# Designing a nanobody against a LuxR-related regulator

The target is a LuxR C-terminal-related transcriptional regulator from Streptomyces.

Target sequence: MDGGATVGPDPRPVVADPLSRREREVAALGAKGMTNRQAASVLGLSPRTADAPVASILSKLGFSCRAQIAAWWAATRPSSPGVGN

Starting nanobody: DVQLVESGGGSVQAGGSLRLSCAASGRTSDISVMAWFRQAPGKEREFVVAISLSGGNTSYADSVKGRFTISVDNAKDTVYLQMNSLKPEDTAVYYCAALVLRDYSYQAIWYWGLGTQVTVSS

Predicted starting complex, target first:
Amino acid sequence: MDGGATVGPDPRPVVADPLSRREREVAALGAKGMTNRQAASVLGLSPRTADAPVASILSKLGFSCRAQIAAWWAATRPSSPGVGN
Amino acid sequence: DVQLVESGGGSVQAGGSLRLSCAASGRTSDISVMAWFRQAPGKEREFVVAISLSGGNTSYADSVKGRFTISVDNAKDTVYLQMNSLKPEDTAVYYCAALVLRDYSYQAIWYWGLGTQVTVSS
Repeated sequence: MDGGATVGPDPRPVVADPLSRREREVAALGAKGMTNRQAASVLGLSPRTADAPVASILSKLGFSCRAQIAAWWAATRPSSPGVGN
Repeated sequence: DVQLVESGGGSVQAGGSLRLSCAASGRTSDISVMAWFRQAPGKEREFVVAISLSGGNTSYADSVKGRFTISVDNAKDTVYLQMNSLKPEDTAVYYCAALVLRDYSYQAIWYWGLGTQVTVSS
């Protein structure tokens, strides 16, 4: 918590548009090392549209590359016991 | 609030087959994806295969395509991994994992089993 008990001012671009269900799936799959194509395959997305959810996630979070999504996931999620980021 | 229990691991000669099971219990209705990962000694955990519980779509790591097949039972609380044509490089601890989505809180959480050992002897 910033400055004690408050959530504080939230300058993070991520709070302007929370991730959709599909975007949360893509972020979670990517965080465990699946490629965009692998995530698209399991989620039933066409290969041609596999990048659209990643692009939307980058825009909503204000990031410029996919690696920043994984780092964001690790920093903001409470970890499950026994698992890494 | 999801527990995963793997079974079916063991030792087998190269070229052999094994079938792993992963039983999910607890609040399983929010599971979006079930998956298998594996970790060989001295290596990082790696993705093996995943299946969507809503659509049944799958994704396989290139190293196992054509040899491994994931399936799920009708109740969607147990997933299976049929491993054929096993090679010594498939030796690893295999972990079952479940991705849980909770829309009301915008959460996505991975739950993990404790793993089951698979050993393939040449």

Every structure described here, and every gain, loss or lack of change, is estimated by computation rather than measured.

## Candidate 1

What happens on mutating the binder's serine 59 to glycine in CDR2 and leucine 99 to arginine in CDR3?

Prediction: The modelled interaction gets much weaker. Originally, Ser59 hydrogen-bonds to the backbone of target Gln38 and rests against Gln38 and Val42, while Leu99 covers target Ala28. The mutant has no reliable pose. Glycine removes a hydroxyl and arginine brings charge to a nonpolar contact, so either could be responsible.

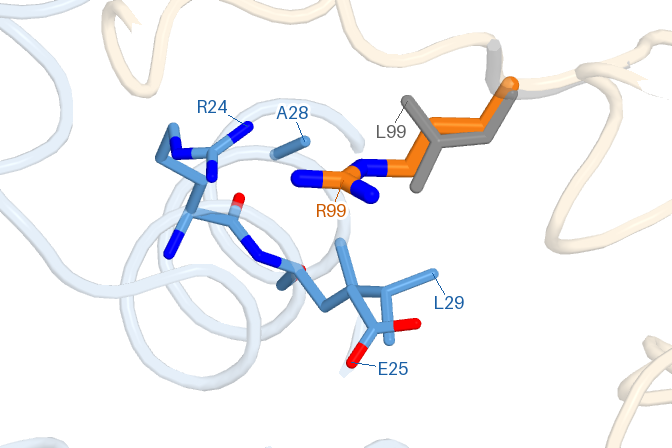
Leucine 99 to arginine is overlaid on the earlier pose, with the old side chain gray, the new one orange, and target Arg24, Glu25, Ala28 and Leu29 blue. Only one of the repeated predictions is pictured each time, with dashes for its possible hydrogen bonds; the text goes by what most predictions agree on, which may be fewer bonds.

## Candidate 2

How does the starting design respond to tyrosine 106 to glutamate and alanine 108 to glutamine, both in CDR3?

Prediction: The pair is predicted to be very harmful. Beforehand, Tyr106 grazes target Arg24 and Ala108 sits against target Trp73. Afterward the binder cannot be placed confidently, leaving the cause unclear.

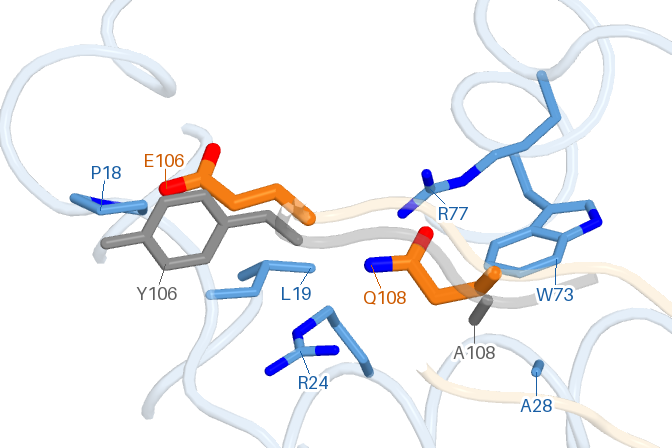
Alanine 108 to glutamine and tyrosine 106 to glutamate are overlaid on the earlier pose near target Arg24, Trp73 and Arg77.

## Candidate 3

What about tyrosine 104 to serine with alanine 108 to valine in CDR3?

Prediction: These mutations are predicted to be harmless but bring no gain, so the starting design stays. Position 104 has no steady partner either way. Val108 keeps target Trp73 and adds Arg24, and binder Leu99 reaches target Leu29. Losing the backbone hydrogen bond from binder Gln107 to target Arg24 may offset this packing.

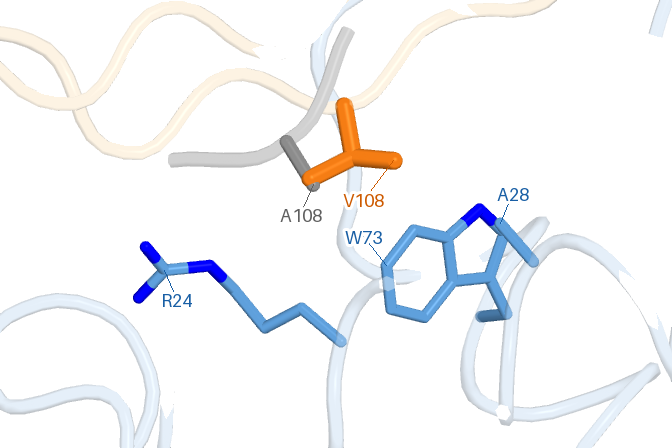
Alanine 108 to valine is shown with target Arg24, Ala28 and Trp73.

## Candidate 4

What follows from leucine 99 to valine and aspartate 103 to glutamate in CDR3?

Prediction: The candidate comes out far behind in the prediction, with no dependable pose. Leu99 normally touches target Ala28, and Asp103 forms salt bridges with target Arg21 and Arg24. Both mutations preserve chemical character, suggesting that reach or shape matters at one position or both.

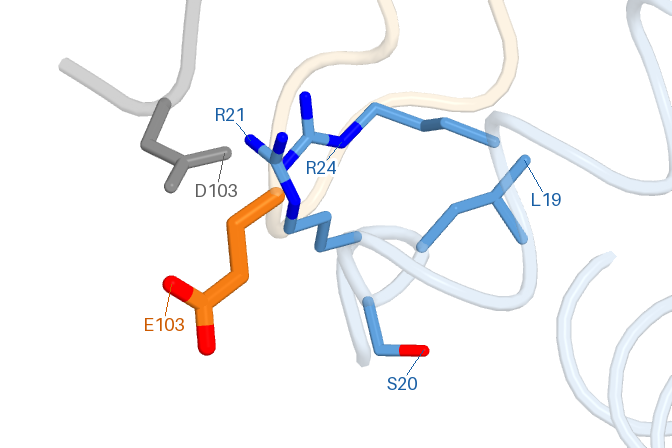
Aspartate 103 to glutamate is overlaid on the earlier pose near target Arg21 and Arg24.

## Candidate 5

How do glutamine 107 to glutamate and tryptophan 110 to phenylalanine in CDR3 fare?

Prediction: They are predicted to weaken binding. Phe110 still lies against target Ala28, Leu29 and Lys32, but lacks the ring NH that tryptophan donates to the Ala28 backbone. Position 107 also loses its backbone hydrogen bond to target Arg24. New packing elsewhere apparently fails to compensate.

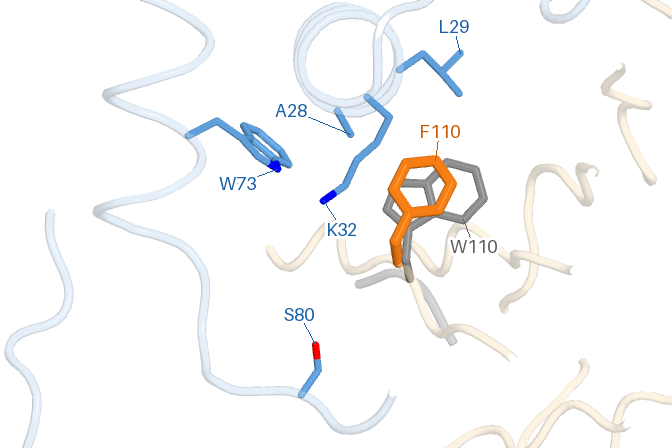
Tryptophan 110 to phenylalanine appears beside target Ala28, Leu29 and Lys32.

## Candidate 6

What is the effect of arginine 102 to serine and alanine 108 to aspartate in CDR3?

Prediction: The modelled interaction gets much stronger, making this the best design so far. Where Ala108 leans on target Trp73, Asp108 forms salt bridges with target Arg24 and Arg77, despite the like charge of target Asp17 nearby. Arg102 only brushes Arg24, whereas Ser102 hydrogen-bonds to it through its backbone.

Binder Asp103 loses its salt bridges and Gln107 its hydrogen bond, while Val33, Ile109 and Trp110 gain packing. A more negative loop plausibly suits the target's arginines, though neither mutation is tested alone. Both carry forward.

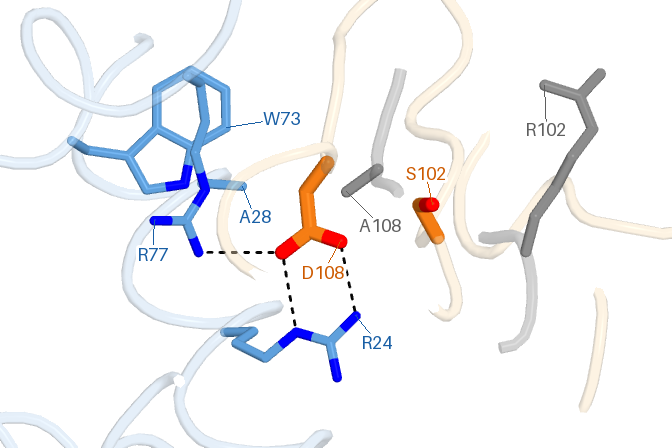
Alanine 108 to aspartate and arginine 102 to serine appear with target Arg24, Trp73 and Arg77.

## Candidate 7

How does this new design take leucine 101 to tryptophan and tyrosine 104 to arginine in CDR3?

Prediction: The calculation disfavors the pair. Leu101 lies against target Arg21 and Glu25, but Trp101 meets target Arg24 instead, and binder Ser32 in CDR1 loses its hydrogen bond to Glu25. Position 104 remains unengaged. The larger ring may unsettle its neighbors, although the added positive charge could also matter.

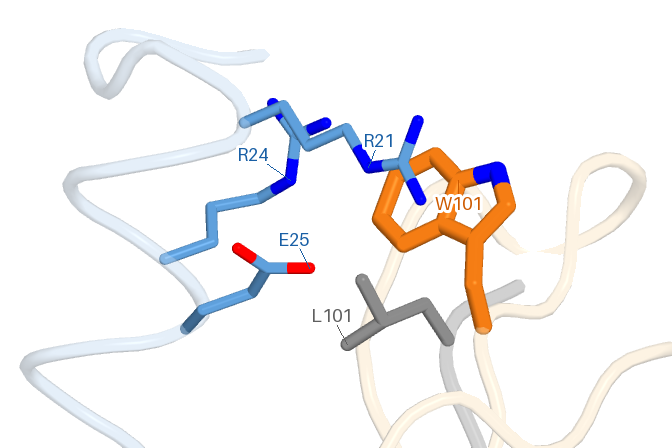
Leucine 101 to tryptophan is shown with target Arg21, Arg24 and Glu25.

## Candidate 8

What do serine 105 to glycine and aspartate 108 to glutamate do in CDR3?

Prediction: They are predicted to weaken binding greatly, and no trustworthy pose emerges. Ser105 only skims target Ala16 and Asp17, while Asp108 bridges target Arg24 and Arg77. Glutamate may misplace the charge, or glycine may loosen the loop.

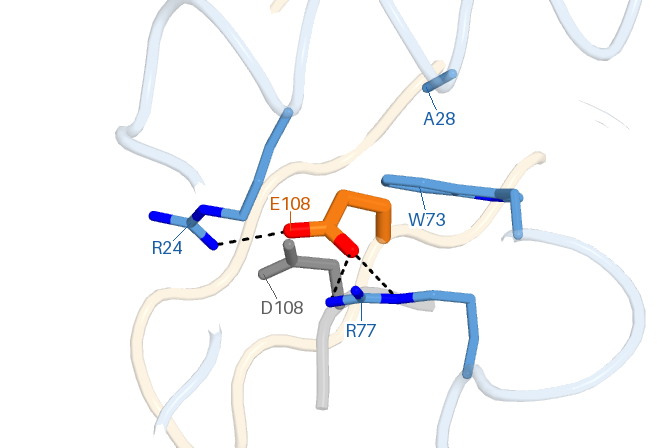
Aspartate 108 to glutamate appears with target Arg24, Trp73 and Arg77.

## Candidate 9

Where do tyrosine 106 to leucine and aspartate 108 to tyrosine leave the design?

Prediction: It comes out about level in the prediction, and neither mutation is kept. Tyr106 contacts target Val15, Asp17, Trp72 and Thr76 and bonds to the Ala16 backbone; Leu106 instead makes a backbone hydrogen bond to target Arg24. Tyr108 trades the salt bridges for packing against target Arg21, Arg24 and Glu25 and a backbone bond to Arg77. The pose shifts, apparently to a comparable arrangement.

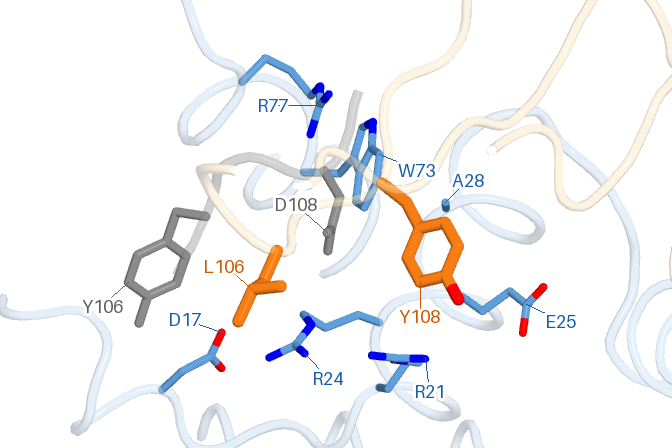
Aspartate 108 to tyrosine and tyrosine 106 to leucine appear with target Arg21, Arg24, Glu25 and Arg77.

## Candidate 10

What results from serine 105 to threonine with aspartate 108 to histidine?

Prediction: The calculation strongly disfavors this candidate and cannot settle on a pose. Histidine removes the negative charge facing target Arg24 and Arg77, perhaps without tyrosine's compensating fit. Branched threonine near target Ala16 and Asp17 could also alter the loop.

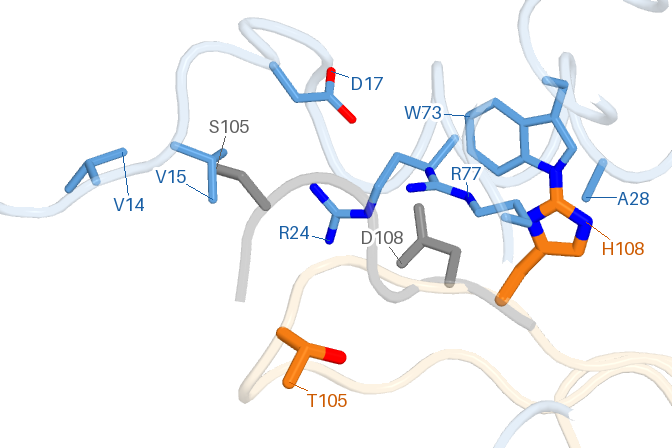
Aspartate 108 to histidine and serine 105 to threonine appear with target Asp17, Arg24 and Arg77.

## Candidate 11

How does CDR3 respond to glutamine 107 to glutamate and isoleucine 109 to glycine?

Prediction: The modelled interaction gets weaker. Ile109 rests on target Pro78 and Ser80, whereas Gly109 merely grazes target Trp73. Position 107 loses its faint touch on Pro78, and binder Trp110 and Tyr111 lose packing against target Trp73 and Pro81, respectively. A side chain at 109 may help seat this stretch.

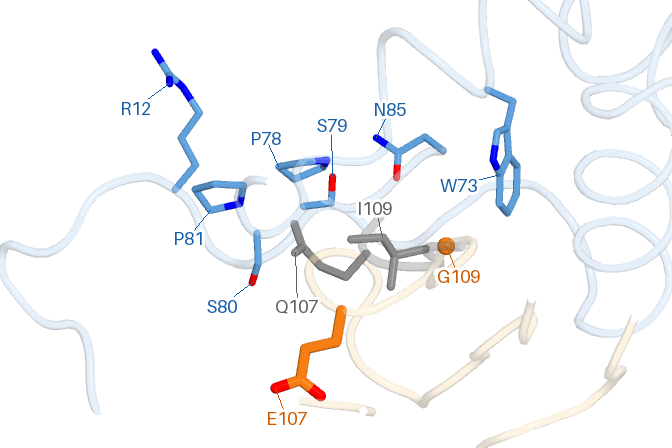
Isoleucine 109 to glycine and glutamine 107 to glutamate appear with target Trp73, Pro78 and Ser80.

## Candidate 12

What comes of serine 59 to lysine plus aspartate 108 to tryptophan?

Prediction: The combination is predicted to be very harmful, leaving no reliable pose. It removes both the hydroxyl that bonds to target Gln38 and the charge that pairs with target Arg24 and Arg77. Either loss, or crowding, could explain the result.

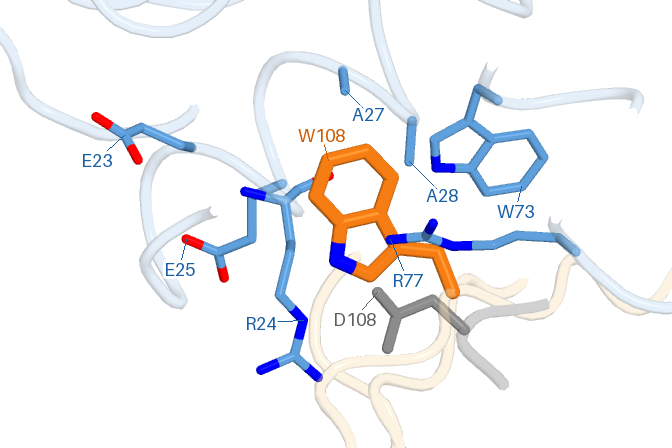
Aspartate 108 to tryptophan is overlaid on the earlier pose near target Arg24, Trp73 and Arg77.

## Candidate 13

How do asparagine 57 to arginine in CDR2 and tyrosine 111 to phenylalanine in CDR3 compare with the best design so far?

Prediction: They fall far behind in the prediction. Asn57 fits against target Val42 and Gly44, and Tyr111 against target Pro81, but the mutant's placement is uncertain. Long, charged arginine may suit that uncharged patch poorly, though the missing hydroxyl cannot be excluded.

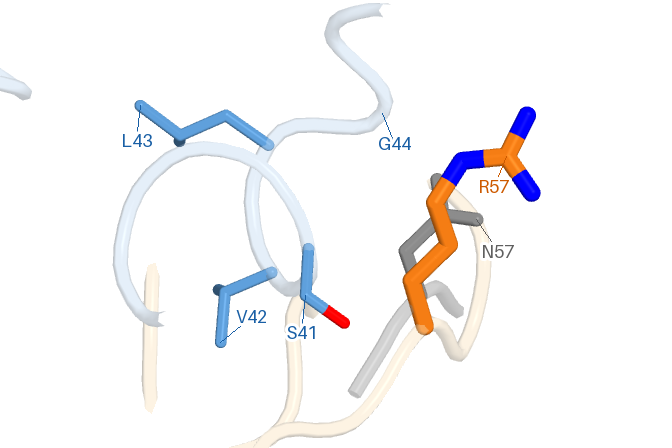
Asparagine 57 to arginine appears beside target Ser41, Val42, Leu43 and Gly44.

## Candidate 14

What happens with leucine 101 to valine and tyrosine 104 to phenylalanine?

Prediction: Binding is predicted to weaken. Val101 retains target Arg21 and Glu25 and adds a backbone hydrogen bond to Arg21, while position 104 goes from no steady contact to brushing target Arg24. These contacts do not explain the decline.

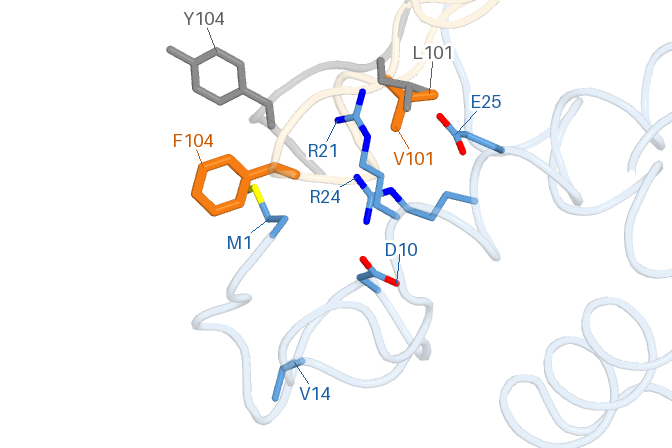
Leucine 101 to valine and tyrosine 104 to phenylalanine appear with target Arg21, Arg24 and Glu25.

## Candidate 15

What follows from serine 105 to proline and isoleucine 109 to glutamine?

Prediction: The pair is predicted to be helpful, and both join the best design so far. Gln109 keeps isoleucine's contact with target Pro78 and exchanges packing against target Ser80 for a hydrogen bond to the Ser79 backbone. Pro105, like serine, hardly meets the target. The amide may suit the target's loop backbone, and proline may stiffen CDR3, but their contributions cannot be separated.

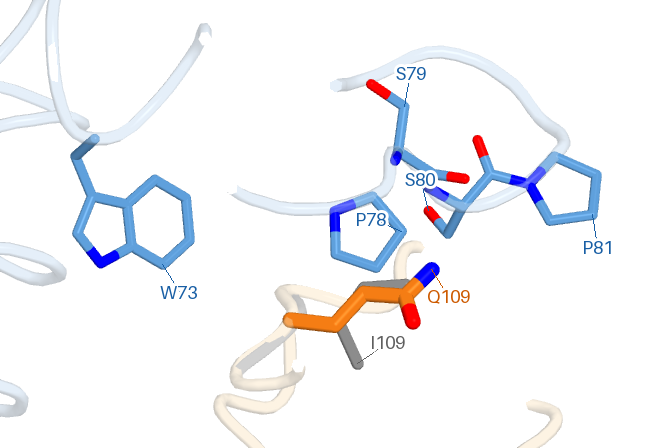
Isoleucine 109 to glutamine is shown with target Pro78, Ser79 and Ser80.

## Candidate 16

How does the updated design take serine 59 to arginine and tryptophan 110 to isoleucine?

Prediction: The modelled interaction gets far weaker, with no dependable pose. Trp110 spans target Ala28, Leu29, Lys32 and Trp73 and hydrogen-bonds to Ala28 and Ser80. Isoleucine probably cannot cover that surface, and arginine may not fit Ser59's place against target Gln38 and Val42.

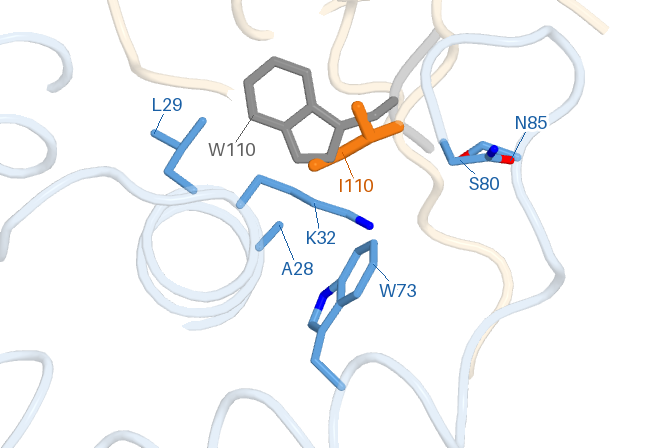
Tryptophan 110 to isoleucine is overlaid on the earlier pose near target Ala28, Leu29, Lys32 and Trp73.

## Candidate 17

What is the effect of tyrosine 104 to aspartate and glutamine 109 to glutamate?

Prediction: The calculation disfavors them. Position 104 still lacks a steady partner. Glu109 gives up target Pro78 and Ser79 and only skims Trp73, while binder Tyr106 loses target Ala16 and Asp17. Unlike glutamine, charged glutamate cannot donate a side-chain hydrogen bond, which may contribute.

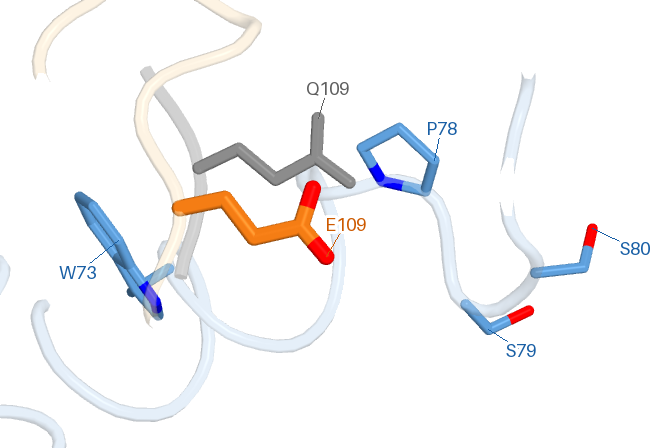
Glutamine 109 to glutamate appears with target Trp73, Pro78 and Ser79.

## What the predictions favor

The best design overall is candidate 15, far ahead of the start in the prediction. It carries arginine 102 to serine, serine 105 to proline, alanine 108 to aspartate and isoleucine 109 to glutamine.

Final nanobody: DVQLVESGGGSVQAGGSLRLSCAASGRTSDISVMAWFRQAPGKEREFVVAISLSGGNTSYADSVKGRFTISVDNAKDTVYLQMNSLKPEDTAVYYCAALVLSDYPYQDQWYWGLGTQVTVSS

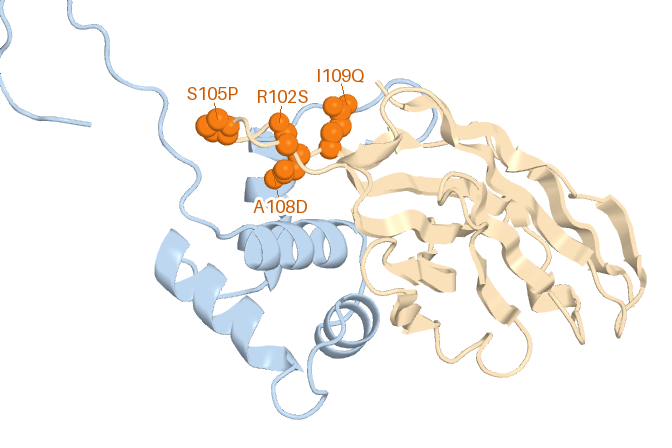
The final complex shows the target in pale blue and the binder in pale orange, with side chains that differ from the start as orange spheres.

In CDR3, the predictions favor a short acid at 108 facing target Arg24 and Arg77, paired with small, neutral Ser102, and an amide at 109 against the target's loop, paired with Pro105. Tyr108 with Leu106 is a comparable alternative to the acid in the one background tested.

The modelled interface also rests on the binder's aromatic Tyr106 and Trp110, and on Leu99 and Leu101 along the target helix. In CDR2, compact, polar Asn57 and Ser59 meet the surface around target Val42, while framework Phe37, Phe47 and Trp112 cover target Lys32, Met34 and Gln38.

The calculations disfavor candidates with long, basic residues at binder positions 57 or 59, glycine at 59 or 109, replacements for Leu99, Leu101 or Trp110, or histidine or tryptophan at 108. Every candidate with glutamate at a position from 106 to 109 also falls behind, suggesting that negative charge needs precise placement. Because all mutations come in pairs, these single-position preferences remain inferences.